A binder for this site on a bacterial DNA-directed DNA polymerase faced a mixed chemical problem. Aromatic and aliphatic side chains, which favor burial against a nonpolar partner, lay close to charged groups and exposed backbone, which are costly to take out of water unless they receive a polar partner in return. The binder was a nanobody, a single antibody domain with three binding loops, CDR1, CDR2 and CDR3. All structures and outcomes described here were predicted by computer, and none was tested by experiment.

Target sequence: MDPSDPEQNVSTAPHRKIIHIDMDAFYASVEQRDNSDLCGKPVAVGGSAERGVVAAASYEARKFAVRSAMPSVTAKRQCPELIFVKPRFEVYKAISRQIRDIFAEHTPIIEPLSLDEAYLDVTENLQDIPLARDIALRIREKIKAETGLNASARARPGPR

Starting nanobody: QVQLQESGGGLVQAGESLRLSCAASGGTVIGLALGWFRQAPGKEREFVASISILLEKTYAMDFVKGRFTISRDNSKNTLYLQMNSLKPEDTAVYYCAASVEDNPRLPAEKYNYWGQGTQVTVSS

Backbone model:
């Protein structure tokens, strides 16, 4: 409770329970999932041509300071083993829908920020699970089971 | 590389409207998040509005809600900011920007390509 709130009241209003979900290195992890030759290797999703840019980098590539928006020629110099893969946005959209369906099992109040990131309001969740951290864990586990991909999920106290 | 060019700025009186345009070139791909920022004299650059290409969602700051509308025309590869009911506090240089990330609510440092800006001056 913020004591500077001009509406001083003697009862506690329900706090919002918010879960922040994001898929780490989303585009690159999808490409590594779908092509075992890319597993464990430095991957950049983006154009490899002289005018290309990196849209996403795998964890292995990030160790060589490859990052989003980096010119592809610069990324290749910093990481000579870097493998470029063209984006498959229709695949990423389909996975995003699959993940949002998992969210919908817990709450109808979903605010997507990107294909791979969202806030979920689980204050009155659909599974009668009292702790947001347990909801977050279940979501992470189901994402992994259904997609093979890793997500980060963090419970946050309100307000929204 | 993506290159951005703003146009449509100028001097107007309070209550009038302007439409800013941002043309993108330099390849087949404009960024996945497109945005408008502004910077008034002596102030820091601030976010105005953005659109996610993949989510097809828009976001705007509360101080412009209901007055400014962001849109784009895919066939012309052009981003617009329709600015209605202009106020003197809207006076600023307006920049269009693009990010290769598809989250349109990222801070300015996550936007990778910037136009040179167009001046909007609103007199009372």
């Amino acid at each position: 409770m913020d004591p500077s709130d001009p509406e001083q009241n003697v009862s506690t209003a329900p706090h919002r329970k918010i879960i922040h979900i994001d898929m780490d290195a989303f585009y690159a992890s999808v490409e590594q999932r779908d092509n075992s030759d890319l597993c464990g290797k430095p991957v950049a999703v983006g154009g490899s041509a002289e005018r290309g840019v990196v849209a996403a980098a795998s964890y292995e590539a990030r160790k060589f300071a490859v990052r989003s928006a980096m010119p592809s020629v610069t990324a290749k110099r910093q990481c000579p083993e870097l493998i470029f893969v063209k984006p498959r946005f229709e695949v990423y959209k389909a996975i995003s829908r699959q993940i949002r369906d998992i969210f919908a099992e817990h709450t109808p109040i979903i605010e997507p920020l990107s294909l791979d990131e969202a806030y979920l309001d689980v204050t009155e969740n659909l599974q009668d699970i009292p702790l947001a951290r347990d909801i977050a864990l279940r979501i992470r586990e189901k994402i992994k089971a259904e997609t093979g991909l890793n997500a980060s999920a963090r419970a946050r106290p309100g307000p929204r | 590389q993506v290159q951005l060019q703003e146009s449509g700025g100028g001097l107007v009186q309070a209550g009038e409207s302007l439409r800013l345009s941002c043309a993108a070139s330099g390849g087949t791909v404009i960024g996945l998040a497109l945005g408008w920022f502004r910077q008034a004299p002596g102030k820091e650059r601030e976010f105005v509005a953005s659109i996610s290409i993949l989510l097809e969602k828009t976001y705007a700051m509360d101080f412009v809600k209901g007055r400014f509308t962001i849109s784009r025309d895919n066939s012309k590869n052009t981003l617009y900011l329709q600015m209605n009911s202009l106020k003197p506090e809207d006076t600023a240089v307006y920049y269009c920007a693009a990010s290769v990330e598809d989250n349109p609510r990222l801070p300015a440092e996550k936007y990778n390509y910037w136009g040179q800006g167009t001046q909007v001056t609103v007199s009372s």

Residues are numbered sequentially along each chain, without an antibody numbering scheme. In the starting model, the binder's L32 in CDR1 rested on target Y27 and F89. In CDR2, L54 lay against target F89 and L115, and L55 against target P112 and S114. From CDR3, V100 and N112 met the target loop around A69, while D102, N103 and R105 ran along the target segment from E111 to L115. Each round applied edits to the parent sequence, meaning the best design up to that point, and was judged against it.

## Round 1: R105H/N112Y/Y113L

The CDR3 edits R105H/N112Y/Y113L were predicted to be tolerated, with no real gain or loss. Binder R105 had formed a salt bridge with target E111 and leaned on target L113, but the shorter, mostly neutral histidine made no lasting contact. Binder position 112 moved from target A69 to V53 on becoming tyrosine, and binder V100 also reached V53. Leucine at binder position 113 gave up the tyrosine's faint contact with target V53 and A69. New nonpolar packing may have offset the lost ion pair, which evidently was not indispensable in this combination. The parent sequence was retained.

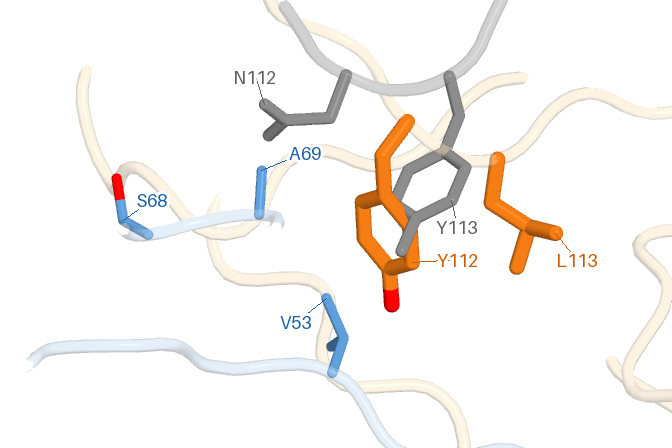
Binder edits N112Y/Y113L are shown near target V53, S68 and A69, with old side chains in gray, new ones in orange and target residues in blue. Only one of the repeated predictions is pictured each time, with dashes for its possible hydrogen bonds; the text follows the consensus of the predictions, so the two can differ.

## Round 2: L54I/D102T/Y113I

With L54I/D102T/Y113I, predicted binding was greatly reduced, and the edits were discarded. The binder could no longer be placed reliably on the target. In the parent sequence, L54 in CDR2 had covered target F89 and L115, and D102 in CDR3 had lain against target S114 and hydrogen-bonded to the backbone of target L115. Binder Y113 had only grazed the surface. Isoleucine and threonine both branch next to the backbone, which could have disturbed a close fit, but the loss could not be assigned to one edit.

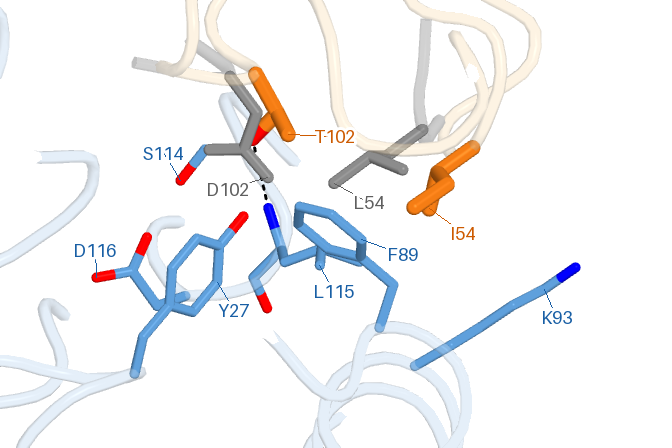
Binder edits D102T and L54I are shown with target Y27, F89, K93, S114, L115 and D116.

## Round 3: L54W

L54W alone came out far behind in the prediction and was not kept. The leucine's packing against target F89 and L115 gave way to a model with no dependable binding arrangement. Both side chains are hydrophobic, so the likely difficulty was shape: a broad, rigid indole may not have fitted where the smaller leucine had.

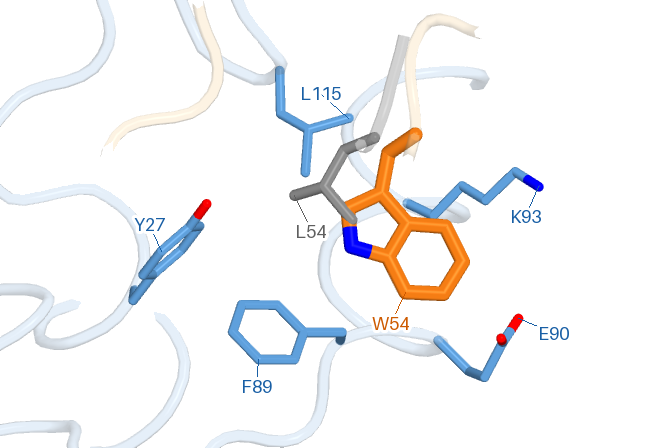
Binder edit L54W is shown with target Y27, F89, E90, K93 and L115.

## Round 4: D102M

The single edit D102M was predicted to be severely damaging. Binder D102 had sat near the like charge of target D116, and methionine removed that potential repulsion. It also removed the carboxylate, a good acceptor for a hydrogen bond from the backbone of target L115, and the position of the binder became uncertain. The polar contact was probably worth more than the repulsion cost. Aspartate stayed.

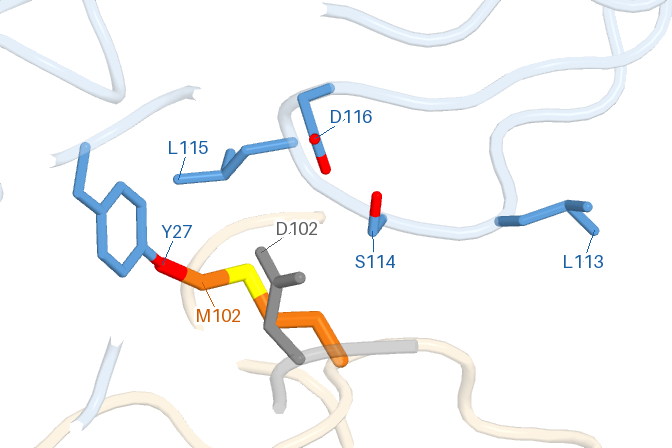
Binder edit D102M is shown with target Y27, L113, S114, L115 and D116.

## Round 5: N103S

Predicted affinity was lower with N103S, and the edit was dropped. This CDR3 asparagine had rested against target L113, whereas the serine variant yielded no trustworthy complex. Serine is also polar but shorter, so it may have covered the surface less well or supported the loop differently.

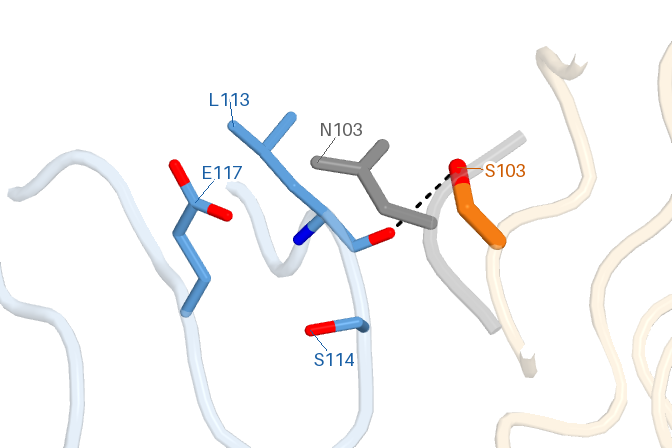
Binder edit N103S is shown with target L113, S114 and E117.

## Round 6: L32Y/L55A/Y113R

L32Y/L55A/Y113R was expected to reduce affinity sharply. The parent sequence had used L32 against target Y27 and F89 and L55 against target P112 and S114, while the variant had no well-defined placement. The edits enlarged one packing residue, truncated another and added a charge at the rim of the interface in CDR3. Crowding or lost nonpolar burial could each have contributed. None of the edits was carried forward.

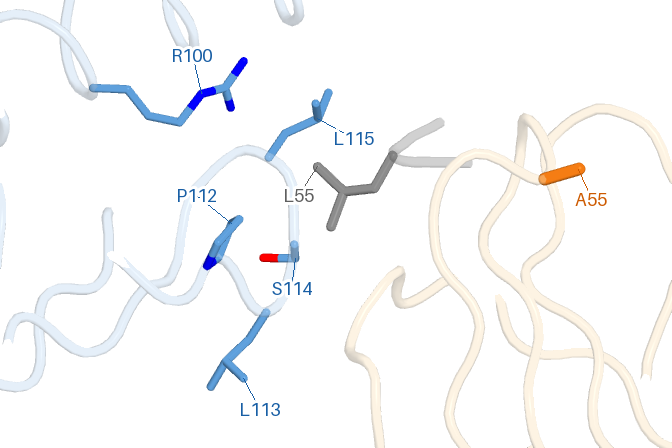
Binder edit L55A is shown with target R100, P112, L113, S114 and L115, with the variant laid onto the earlier design's pose.

## Round 7: N103L

N103L reduced predicted binding by a large margin and was rejected. Leucine might have seemed a natural partner for target L113, which the asparagine had touched, yet no convincing complex emerged. Taken with the serine result, this suggested that neither polarity alone nor similar bulk could replace the amide, although the parent's contacts did not reveal why.

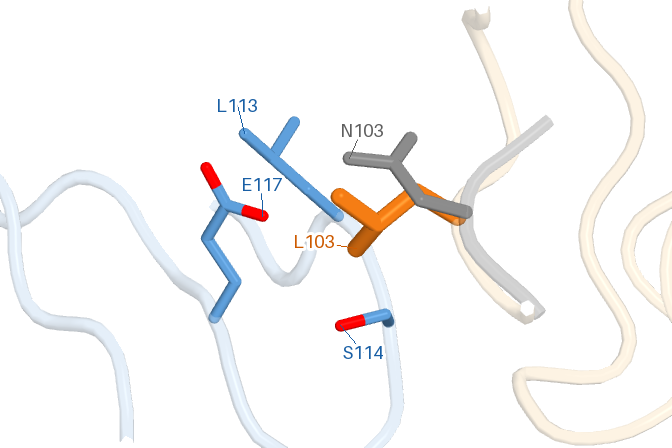
Binder edit N103L is shown with target L113, S114 and E117.

## Round 8: T28D/I30Y/G31L

The CDR1 edits T28D/I30Y/G31L came out far ahead in the prediction, and this variant became the parent sequence. None of the original residues at these positions had held a steady contact with the target. Binder Y30 now packed against target P87 and F89, and D28 brushed target A49, R51, G52 and V53. Binder L31 remained out of contact, but the unedited V29 settled onto target V53. In CDR3, D102 was no longer close to target D116, and N112 loosened its contact with target A69.

A tyrosine ring offers a broad face to proline and phenylalanine, making Y30 a plausible source of the gain. Aspartate may also have suited the neighborhood of target R51, and replacing glycine may have restrained the loop. Because the edits arrived together, the credit belonged to the set.

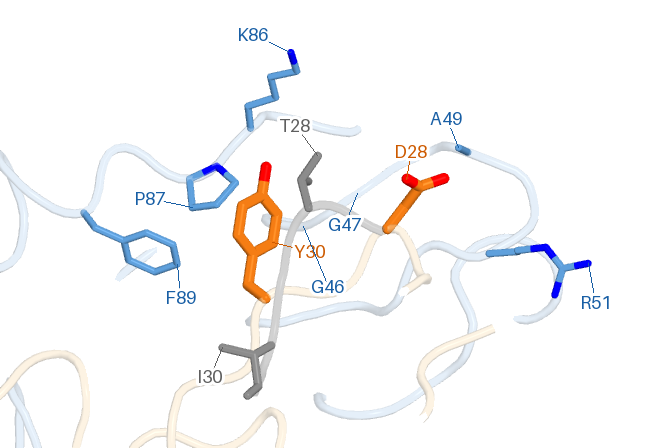
Binder edits I30Y and T28D are shown with target G46, G47, A49, R51, K86, P87 and F89, with the old binder laid onto the new pose.

## Round 9: L54I/K57F/R105H

Predicted affinity was much lower for L54I/K57F/R105H, so the parent sequence stood. Binder I54 kept the contacts with target F89 and L115 and added target K93. Phenylalanine at binder position 57 lost the lysine's slight contact with target E111 and P112, and H105 lay on target L113 in place of the salt bridge to E111. Removing both positive charges near that glutamate may have been costly. R105H had been part of a tolerated set in round 1, however, and a poorer fit of isoleucine could not be excluded.

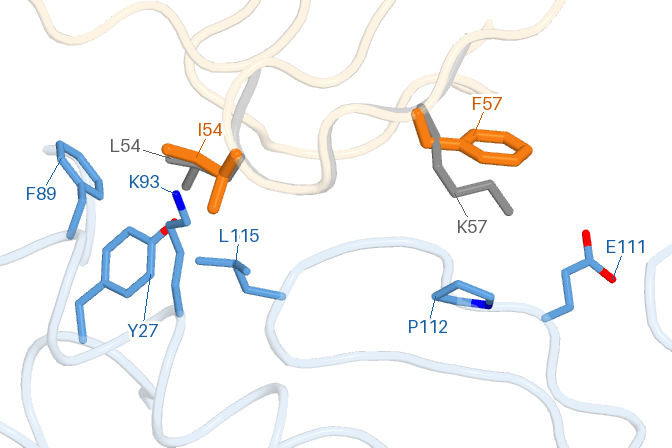
Binder edits L54I and K57F are shown with target Y27, F89, K93, E111, P112 and L115.

## Round 10: K57Q

K57Q left predicted binding essentially unchanged and was not adopted. The glutamine in CDR2 still skimmed target P112 but no longer reached E111. Elsewhere, binder D102 gained a hydrogen bond to target Y27 while moving back toward the like charge of D116. The lysine's charge thus appeared to matter little by itself, at least with binder R105 present.

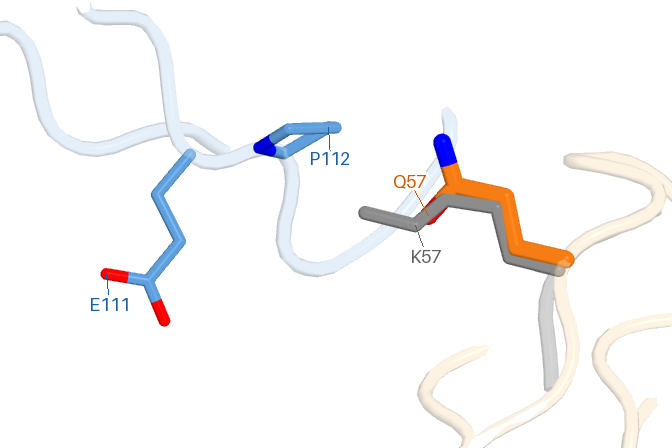
Binder edit K57Q is shown with target E111 and P112.

## Round 11: Y30V/Y59I/N112T

Y30V/Y59I/N112T was predicted to be highly damaging and was set aside. Valine at binder position 30 still met target F89 but lost P87. Binder I59 gave up a marginal contact with target P112, and T112 touched target A69 as lightly as the asparagine had. The salt bridge from binder R105 to target E111 also disappeared. The result was consistent with a need for a large ring at position 30, without isolating it.

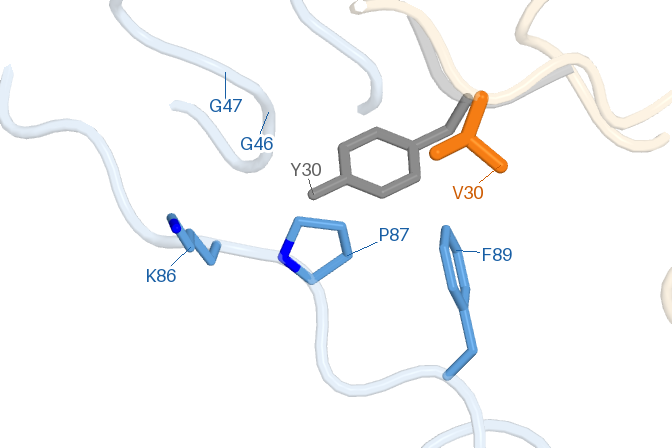
Binder edit Y30V is shown with target G46, G47, K86, P87 and F89.

## Round 12: L32T/L54K/D102F

For L32T/L54K/D102F, predicted binding was strongly reduced, and the parent sequence was kept. The model found no reliable way to seat this variant. Binder L32 and L54 had both lain on target F89, and their replacements presented a hydroxyl and a positive charge to that nonpolar ring. Phenylalanine, meanwhile, lacked the acceptor that binder D102 had offered the backbone of target L115. Any of these mismatches might have been responsible.

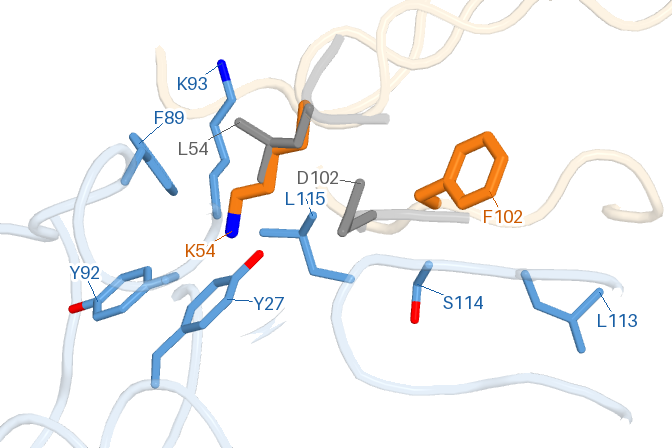
Binder edits D102F and L54K are shown with target Y27, F89, Y92, K93, L113, S114 and L115, with the variant laid onto the earlier design's pose.

## Round 13: D102Y

D102Y on its own was expected to reduce affinity greatly and was not retained. The aspartate's hydrogen bond to the backbone of target L115 was again exchanged for an ill-defined complex. Tyrosine can form hydrogen bonds, but its hydroxyl sits at the far end of a bulky ring. Together with the methionine, threonine and phenylalanine variants, this suggested that the position called for a compact carboxylate.

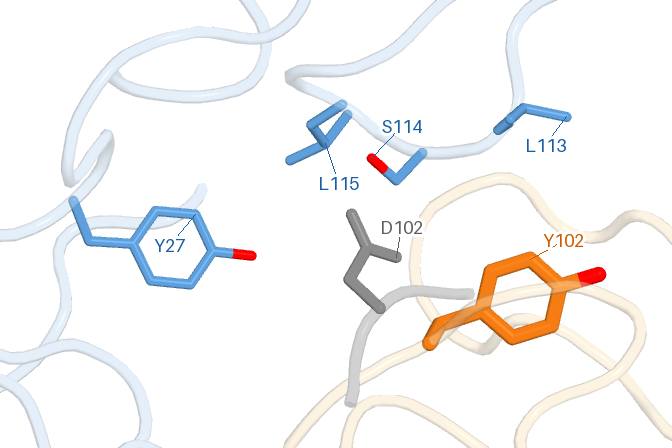
Binder edit D102Y is shown with target Y27, L113, S114 and L115.

## Round 14: Y30I/K57S/N103S

Y30I/K57S/N103S fell far behind the parent sequence in the prediction and went no further. Like valine, isoleucine at binder position 30 kept target F89 and lost P87. Binder S57 made no stable contact. Binder S103 formed a hydrogen bond to the backbone of target L113, and D102 formed one to target Y27 while approaching D116, but these did not rescue the variant. The missing ring was a reasonable suspect, though N103S had already been unfavorable alone.

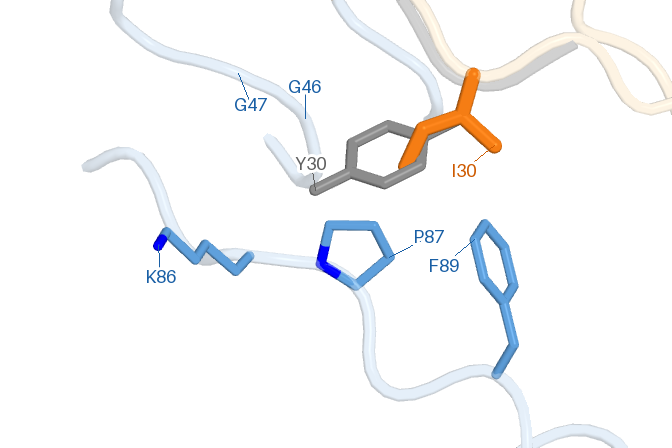
Binder edit Y30I is shown with target G46, G47, K86, P87 and F89.

## Round 15: L55I/N103I/Y113F

L55I/N103I/Y113F gave lower predicted affinity, and the parent sequence remained. Binder I55 held target S114 and L115 but lost the leucine's contact with P112. Binder I103 only skirted target L113 and S114, and F113 stayed in light contact with target V53. In CDR1, D28 gained packing on target G47 and a hydrogen bond to the backbone of S48, and Y30 reached target G46, while the salt bridge from binder R105 to target E111 was lost. The gains at CDR1 apparently did not repay a weaker hold on the target strand.

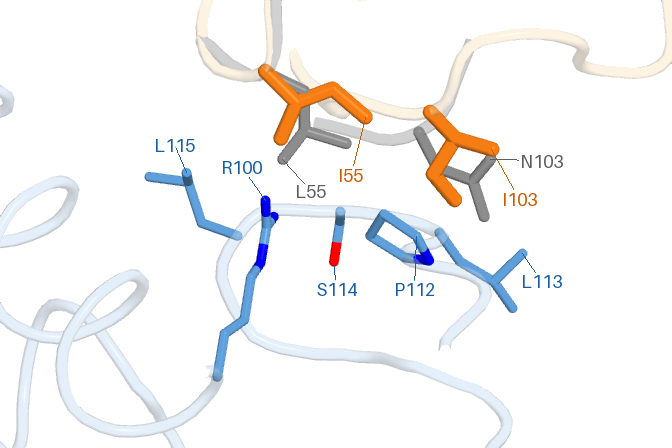
Binder edits L55I and N103I are shown with target R100, P112, L113, S114 and L115.

## Round 16: P104L

P104L was predicted to be advantageous, and it was adopted. The CDR3 proline had scarcely contacted target L113, whereas leucine packed against it and formed a backbone-to-backbone hydrogen bond with it. Proline has no amide hydrogen and restricts the main chain, so its replacement probably let the loop pair with the target strand while supplying a nonpolar side chain. Binder N103 gained a hydrogen bond to target E117, L54 reached target K93, and L55 traded target L115 for L113.

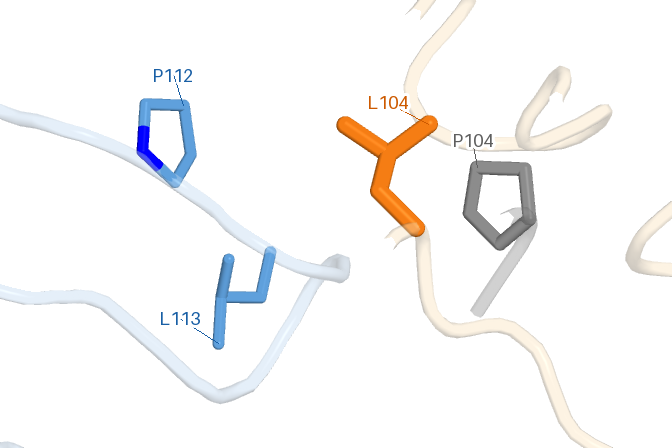
Binder edit P104L is shown with target P112 and L113.

## The final design

The best design overall carried T28D/I30Y/G31L/P104L. Its predicted binding was greatly improved over the start, and its interface was modelled with confidence.

Final nanobody: QVQLQESGGGLVQAGESLRLSCAASGGDVYLLALGWFRQAPGKEREFVASISILLEKTYAMDFVKGRFTISRDNSKNTLYLQMNSLKPEDTAVYYCAASVEDNLRLPAEKYNYWGQGTQVTVSS

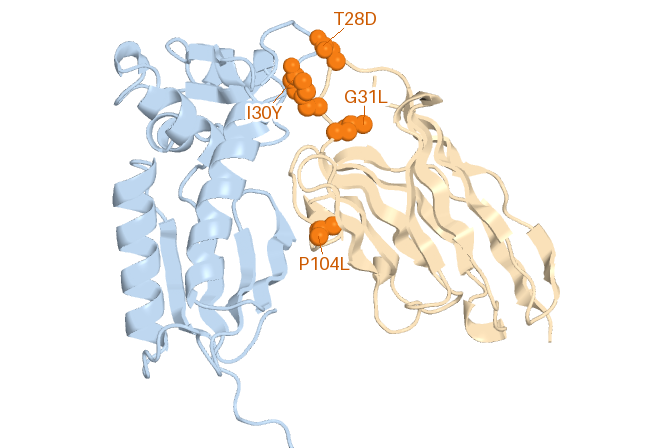
The whole final complex is shown with the target in pale blue, the binder in pale orange and the side chains that differ from the start as orange spheres.

## What the predictions favored

The predictions favored a nonpolar cluster around target F89, made of leucines at binder positions 32 and 54 and a tyrosine at 30 that also covered target P87. Beside it, binder D28 lay against target R51 and V29 against target V53. Along the target strand, they favored leucine at binder position 55 over P112 to S114, and at 104 a nonpolar residue whose backbone could bond to target L113.

Polar side chains completed the interface. Binder N103 bonded to target E117 and E101 to target S68, while E56 and R105 formed salt bridges with target K93 and E111, although E56 and E101 were never varied. Aspartate was preferred at binder position 102. It was not among the main contacts of the final model, yet every variant that replaced it fared much worse. Position 57 accepted a neutral glutamine.

The predictions argued against tryptophan at binder position 54, bulky or nonpolar residues at 102, serine or aliphatic residues at 103, and proline at 104. With less certainty, because the edits came in groups, they also argued against smaller aliphatic residues at 30 and against altering the leucines at 32 and 55.